# Binding the strand edge of a cupin domain

A methionine sits on an accessible strand of our target, the (S)-ureidoglycine aminohydrolase cupin domain-containing protein from Micrococcaceae, with a run of acidic residues just beyond it. Our 78-residue minibinder lays a strand alongside. All structures and binding effects here are computed, and only experiments could confirm them.

Target sequence: MNTSTAPDPAPVRHRQRRTINTARIVLEHDPVPPGHVPGEPSSAAKRLGEIFGVEIGLWEMSQGAMSDVEAEELFVVLSGSATVQVHATNGFEAAELRLMPGTVCHLSEGMHTTWTLHEPLRKMYLVSAD

Starting binder: EETEEERRARERRRLKRNLRKFRSSLEYLRQRPAVPNMYYRQRYRQGGKLEQIIAGNLEEHMRLVEEAIEEVKALLRQ

This is the structural model for those sequences.
């Protein structure tokens, strides 16, 4: 039996969600950046939360190619497939990484990479929140 | 517990690291042919946030990285 005789007068300041079904999240891709050609790859990101000084979020990109200089990051691929070429520069050895759903990957800050997405790809990323 | 002085020192070290990485990126990019339909990105941490530089072509990307270098240099002079 629940009684409501003394409701807590403190207002709810923050709406909390305990679960998030990432498969149901639709991401609005970013506007075309300066110099971007219409019809080119696009991407989107959404922060999901933070714990232990780690930010967790979603990132996705449409089919296409990206030249990237990486931040320190772990991620797990949720959907899609890609090949990531790590270039031999900045003290890193060249490597070819194949991404598919379930792949967990660590990219080090300063890696120069080329991503070739064979289909749209979505990943859950983990990065330092600070 | 980190003091304000320690925090400033940590951020200054981050700025110097970013400067090196931006300069390295420009050197690398200057040797690359322009590739049509290529998305260019560089992520970096500054001021306690993960920032990014994004462009849809190589020339614009290099220009934005050059601007970031000048911003970091100005911050280091403070």
């Amino acid at each position: 039996m629940n009684t409501s005789t003394a409701p807590d007068p403190a207002p709810v300041r923050h709406r909390q969600r305990r679960t998030i079904n990432t498969a149901r999240i639709v991401l609005e891709h970013d506007p075309v950046p300066p110099g971007h050609v219409p019809g080119e790859p696009s991407s989107a990101a959404k922060r999901l939360g933070e714990i232990f000084g780690v930010e967790i979020g979603l990132w996705e990109m449409s089919q296409g190619a990206m030249s990237d200089v990486e931040a320190e990051e772990l991620f797990v691929v949720l959907s899609g497939s890609a090949t990531v070429q790590v270039h031999a520069t900045n003290g890193f050895e060249a490597a070819e990484l194949r991404l598919m759903p379930g792949t967990v990957c660590h990219l080090s800050e300063g890696m120069h990479t080329t991503w070739t997405l064979h289909e749209p790809l979505r990943k859950m990323y983990l990065v330092s929140a600070d | 517990e980190e003091t304000e002085e320690e925090r400033r020192a940590r951020e200054r070290r981050r700025l110097k690291r970013n400067l090196r990485k931006f300069r390295s990126s420009l050197e690398y990019l200057r040797q690359r042919p322009a590739v049509p339909n290529m998305y260019y990105r560089q992520r970096y941490r500054q001021g306690g946030k993960l920032e990014q530089i994004i462009a849809g072509n190589l020339e614009e990307h290099m220009r934005l990285v050059e601007e970031a270098i000048e911003e970091v240099k100005a911050l280091l002079r403070q």

That methionine is target M66. Binder Y39, R41 and R43 form backbone hydrogen bonds with target A65, S67 and V69, while the binder's first helix lies against target H87, E109 and H112. Each variant mutates the running best, initially the starting binder.

## The paired strand and its surroundings

If we make R41Y, do we lose affinity?

Result: Yes, predicted affinity falls. Tyrosine still rests on target M66, but loses arginine's salt bridge to target D68 and backbone bond to V69. A neutral ring seems a poor match for this acidic stretch.

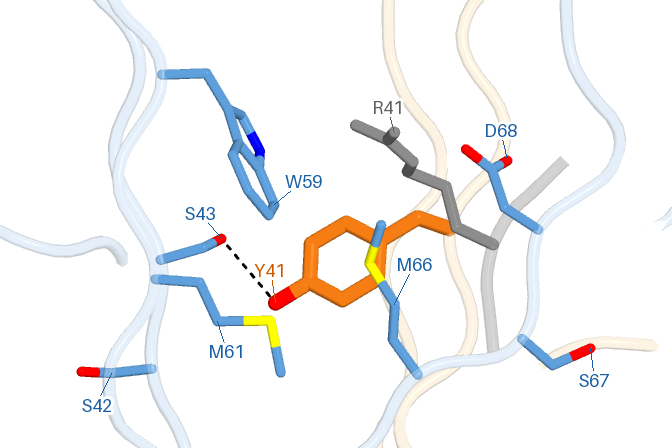
R41Y near target M66, S67 and D68, with the old side chain gray, the new one orange and target residues blue. Here and below, any dashes link polar atoms that lie close in one sampled model; the text counts only contacts that most of the models share.

Do N18H and G48Y together disrupt association with the target?

Result: Yes, predicted association is severely disrupted. Binder N18, in the first helix, had no lasting contact, and loop residue G48 only grazed target A129 and D130. The variant cannot be placed reliably, so the cause stays open.

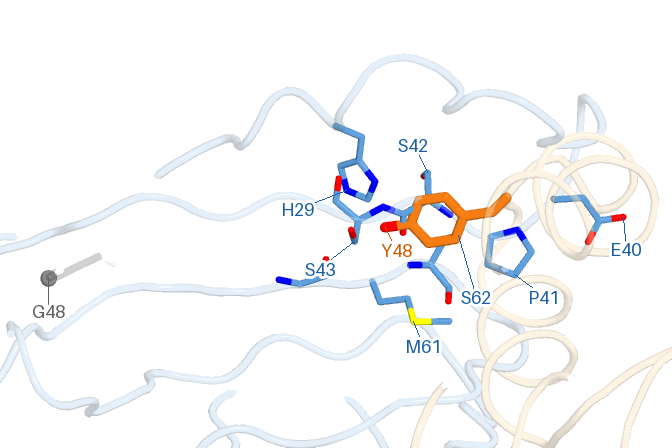
G48Y, overlaid on the earlier pose, with target E40, P41, S42 and M61.

Does E60D sacrifice binding strength?

Result: No, predicted strength improves, and E60D is carried forward. This second-helix residue keeps its charge but shortens, now only brushing target P34, against which it used to rest. The contacts do not explain the gain.

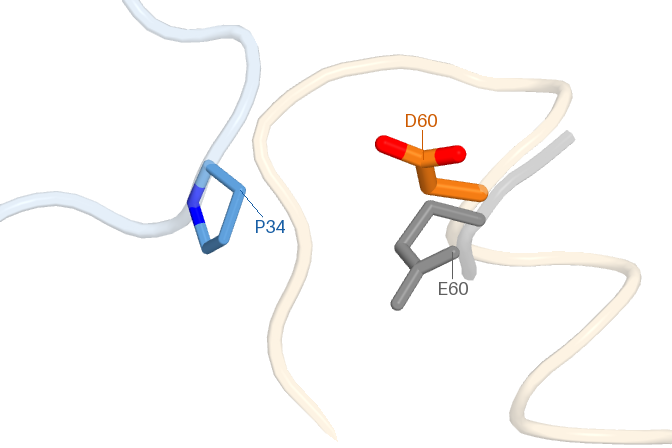
E60D beside target P34.

Is Y39T bad news for binding?

Result: Yes, predicted binding suffers. Threonine keeps this position's backbone pairing and contact with target M66, but loses tyrosine's packing against target P41 and M61 and its hydrogen bond to S43. It is probably too small to fill the space.

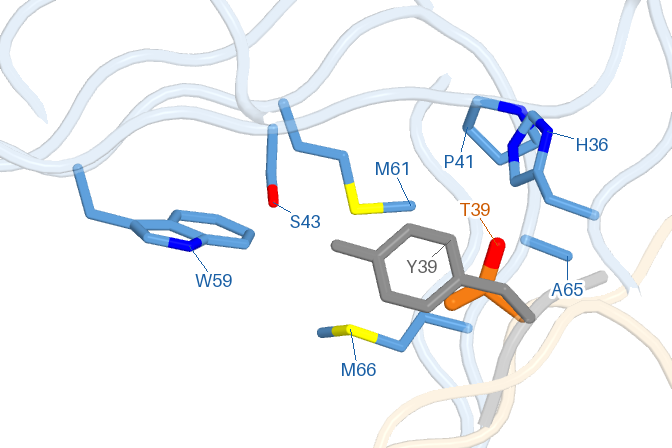
Y39T among target P41, S43, M61 and M66.

Does the binder bind better with Q42R?

Result: No, it is predicted to bind worse. Both side chains lie against target V69, so local contacts offer little explanation. Farther away, binder S24 loses its hydrogen bond to target N90.

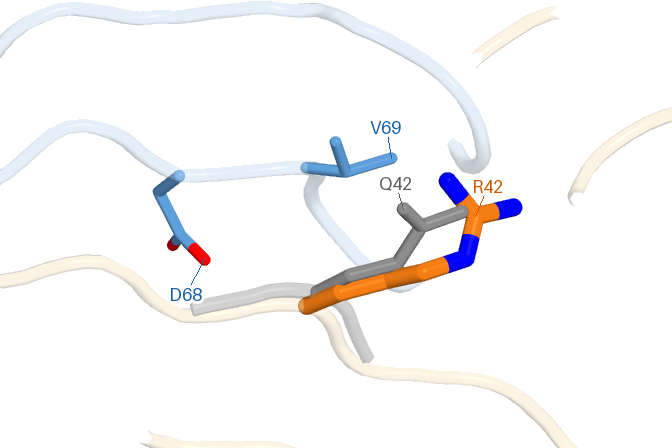
Q42R beside target D68 and V69.

## The second strand

Does L50P help or hurt?

Result: It hurts predicted binding. Leucine covered target A71 and V127, whereas proline makes no lasting contact, and binder R43 loses its backbone bond to target V69. Lacking an amide hydrogen, proline may also distort its own strand.

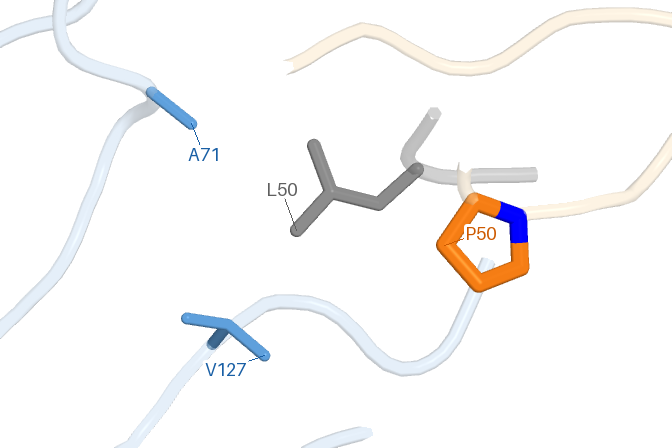
L50P with target A71 and V127.

## The paired strand and its flanking loops

If we make N37L, do we lose affinity?

Result: Yes, predicted affinity falls sharply. This loop asparagine only skimmed target E40, P41, G64 and A65. Leucine may upset the approach to the paired strand, but there is no dependable bound structure to check.

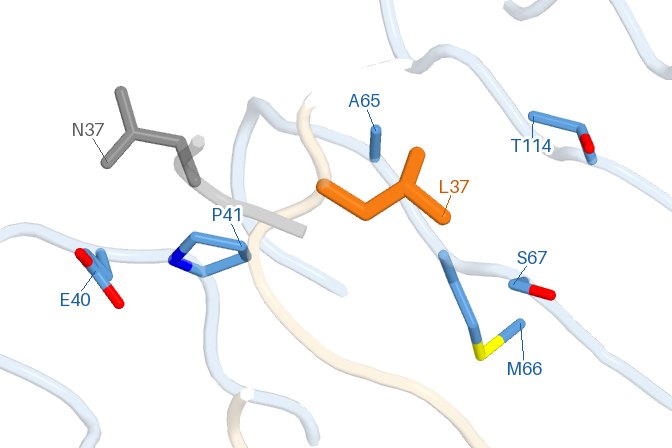
N37L, overlaid on the earlier pose, near target E40, P41 and A65.

Do Y39N and R41F together disrupt association?

Result: Yes, predicted association is much weaker, and the binder shifts. Its N39 leaves target M61 and M66 to sit against H36 and P41. Its F41 lies against target S43, W59 and M66, without the salt bridge to D68. The new contacts apparently cannot replace the old.

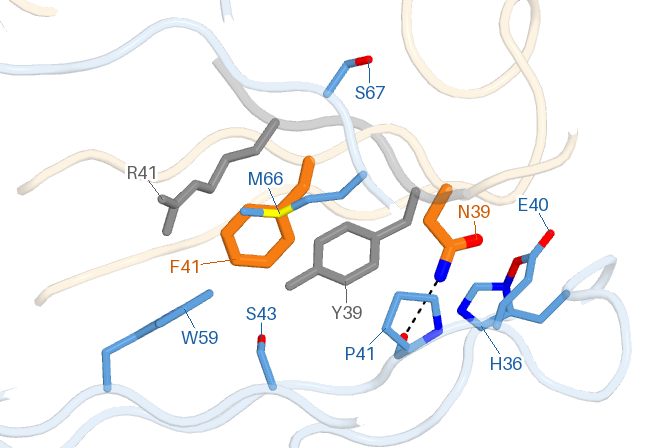
Y39N and R41F among target H36, P41, W59 and M66.

Do Y40S and R43Y sacrifice binding strength?

Result: Yes, a great deal of predicted strength is lost. Binder Y40 rested on target S67, and binder R43 formed a salt bridge with target E73. Removing either the ring or the charge could matter, but the variant's placement is too uncertain to say.

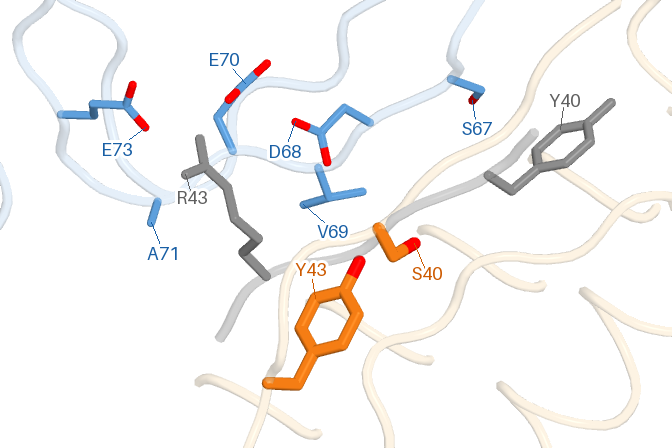
Y40S and R43Y, overlaid on the earlier pose, with target S67, E70 and E73.

Is Q42M bad news for binding?

Result: No, the prediction is about neutral, and the running best keeps Q42. Methionine lies against target V69 as glutamine did, suggesting that the side-chain amide is dispensable.

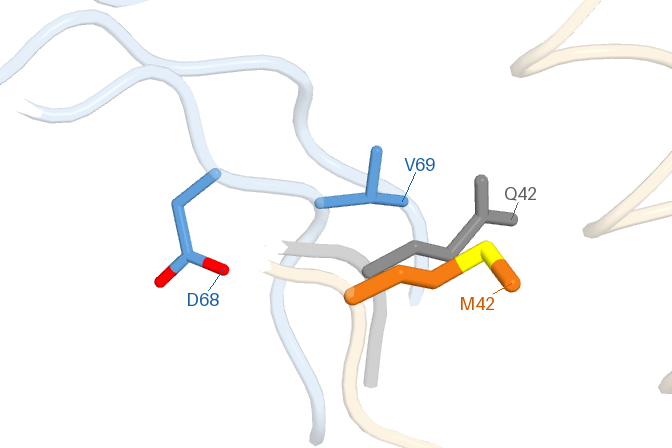
Q42M beside target D68 and V69.

Does the binder bind better with G48H?

Result: No, modelled binding is worse. Histidine only grazes target A129 and D130, while binder R45 stops packing against target S128. Glycine may permit a loop shape that larger residues resist.

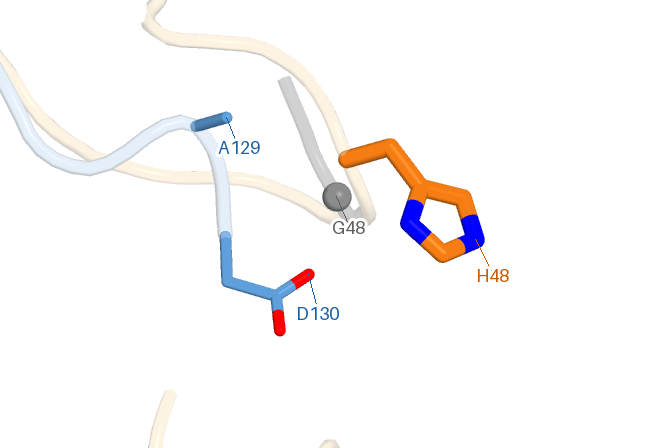
G48H near target A129 and D130, with the old binder overlaid on the new pose.

Do M38I and R43M help or hurt?

Result: They hurt predicted binding badly. Binder I38 keeps the contacts with target A65, M66 and S67. Binder M43 keeps its backbone pairing but cannot form the salt bridge to target E73. Lost charge is a plausible cause, though neither mutation is tested alone.

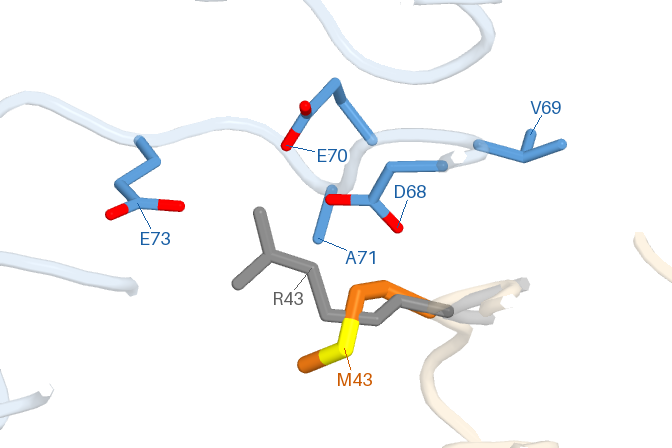
R43M near target V69, A71 and E73.

If we make R14F and R43A, do we lose affinity?

Result: Yes, predicted affinity drops steeply, and the binder shifts. Its helix residue 14 trades a salt bridge with target E109 for packing against D130. Its A43 loses both the bridge to target E73 and the backbone bond to V69. Again, removing charges opposite acids appears costly.

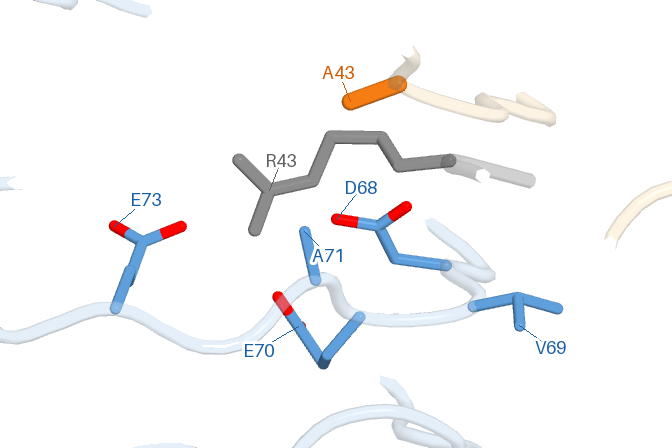
R43A near target D68, V69 and E73.

Do R45N and G48E disrupt association?

Result: Yes, predicted association suffers greatly. Binder R45 hydrogen-bonded to the backbone of target S128 and D130. Asparagine may not reach, and binder E48 may repel target D130, but no trustworthy complex emerges to test either idea.

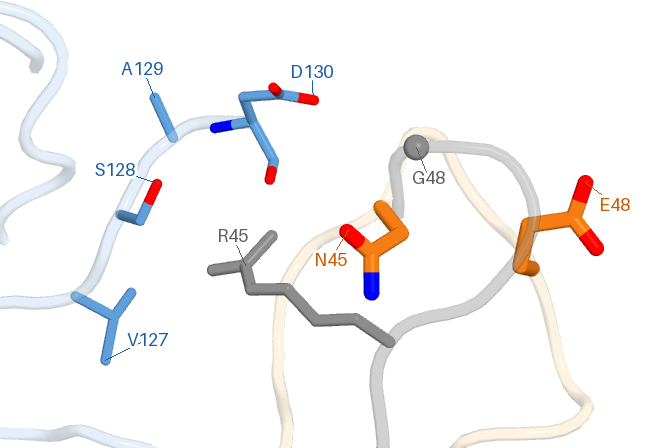
R45N and G48E, overlaid on the earlier pose, near target S128, A129 and D130.

## The first helix and the surface around target M66

Do Y28F and Y39I sacrifice binding strength?

Result: No, predicted strength improves, and both join the running best. Binder F28 loses a hydrogen bond to target H87 but nestles against H87, T89 and H112. Binder I39 gives up the hydrogen bond to target S43, keeps P41, M61 and M66, and adds V32 and S42. Isoleucine suits strands and nonpolar surfaces, but we cannot divide the credit.

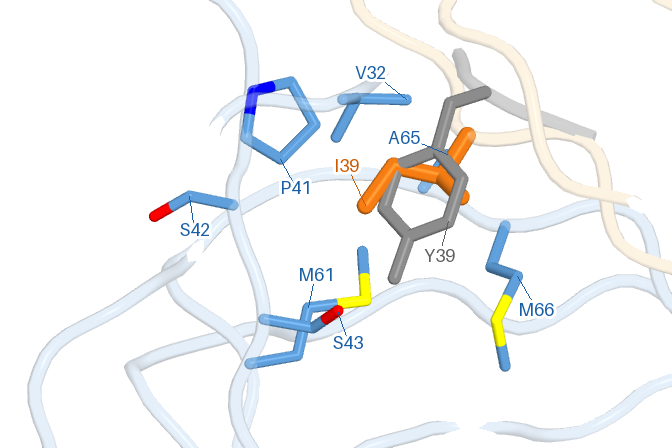
Y39I among target V32, P41, M61 and M66.

Is K21L bad news for binding?

Result: No, good news: predicted binding rises, and K21L is kept. Leucine still leans on target E109 without lysine's salt bridge. Binder S24 gains a hydrogen bond to target H112, and binder R43 a bridge to target D68. Perhaps leucine seats the helix better.

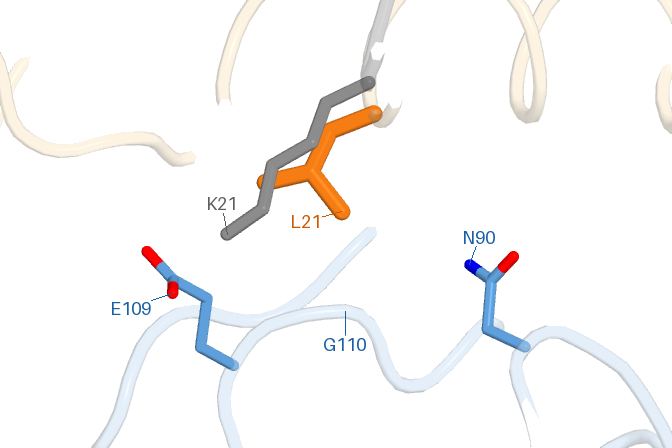
K21L near target N90, E109 and G110.

## Around the target's P41 loop

Does the binder bind better with Q42F and G56M?

Result: No, predicted binding is about the same, and neither is kept. Binder F42 still covers target V69. In a binder loop, M56 settles against target E40 and P41, but losses elsewhere, including binder I39's contact with target V32, may offset that.

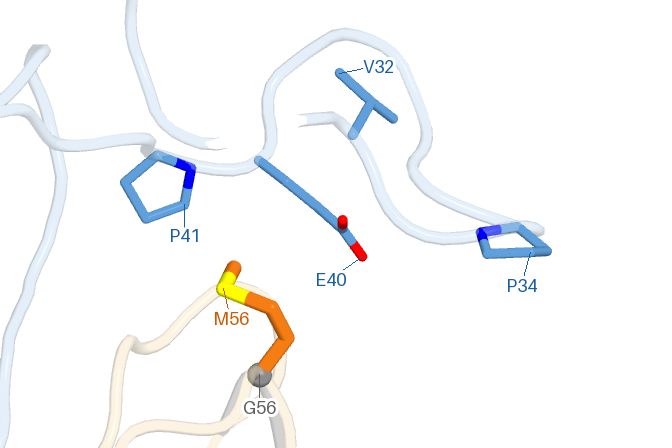
G56M near target E40 and P41.

Does I39N help or hurt?

Result: It hurts predicted binding. Asparagine keeps the strand pairing and hydrogen-bonds to the backbone of target P41, but abandons V32, S42, M61 and M66. As with threonine, a small polar residue seems a poor substitute for hydrophobic bulk.

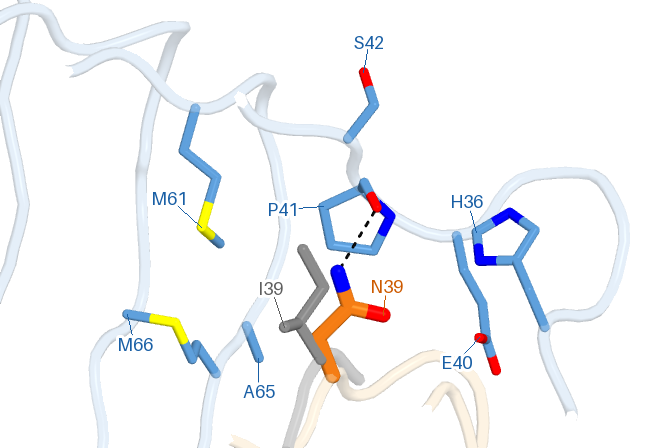
I39N among target P41, M61 and M66.

If we make N37G, do we lose affinity?

Result: No, predicted affinity is roughly kept, and the running best retains N37. Glycine skims target E40, P41 and A65 as asparagine did. Both adopt turn shapes that leucine disfavors, which could explain the results at this position.

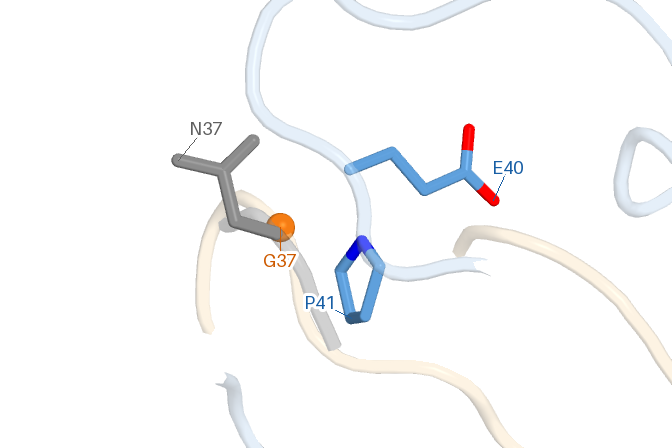
N37G beside target E40 and P41.

## The whole interface

The best design carries E60D, Y28F, Y39I and K21L, and is predicted to bind far better than the start.

Final binder: EETEEERRARERRRLKRNLRLFRSSLEFLRQRPAVPNMIYRQRYRQGGKLEQIIAGNLEDHMRLVEEAIEEVKALLRQ

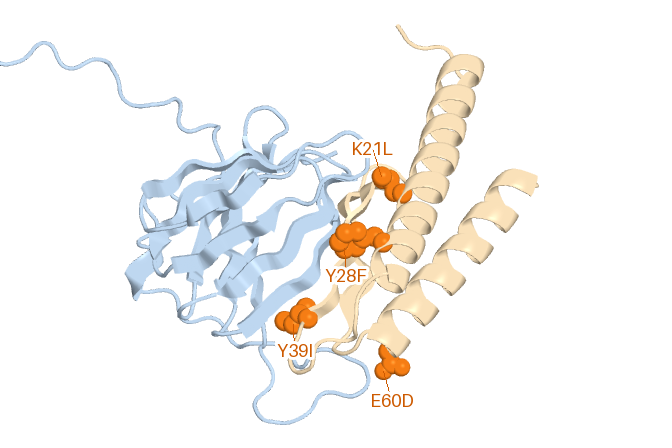
The final complex, with the target pale blue, the binder pale orange and side chains that differ from the start as orange spheres.

So what does this target want? The predictions favor a binder strand paired with target A65, S67 and V69. It should offer hydrophobic bulk at position 39, such as isoleucine, against target M61 and M66, and arginines at 41 and 43 toward target D68, E70 and E73. Binder L50 covers target V127, and binder R45 holds the backbone at the target's tail, though the evidence for positions 43 and 45 comes only from paired mutations.

Around that core, the predictions favor leucine at binder position 21 and aspartate at 60, and accommodate phenylalanine at 28. Position 42 accepts glutamine or the nonpolar residues tried, but fares worse with arginine. The predictions also argue against small polar residues at 39, removing the strand's arginines, proline at 50, leucine at 37 and replacing glycine at 48.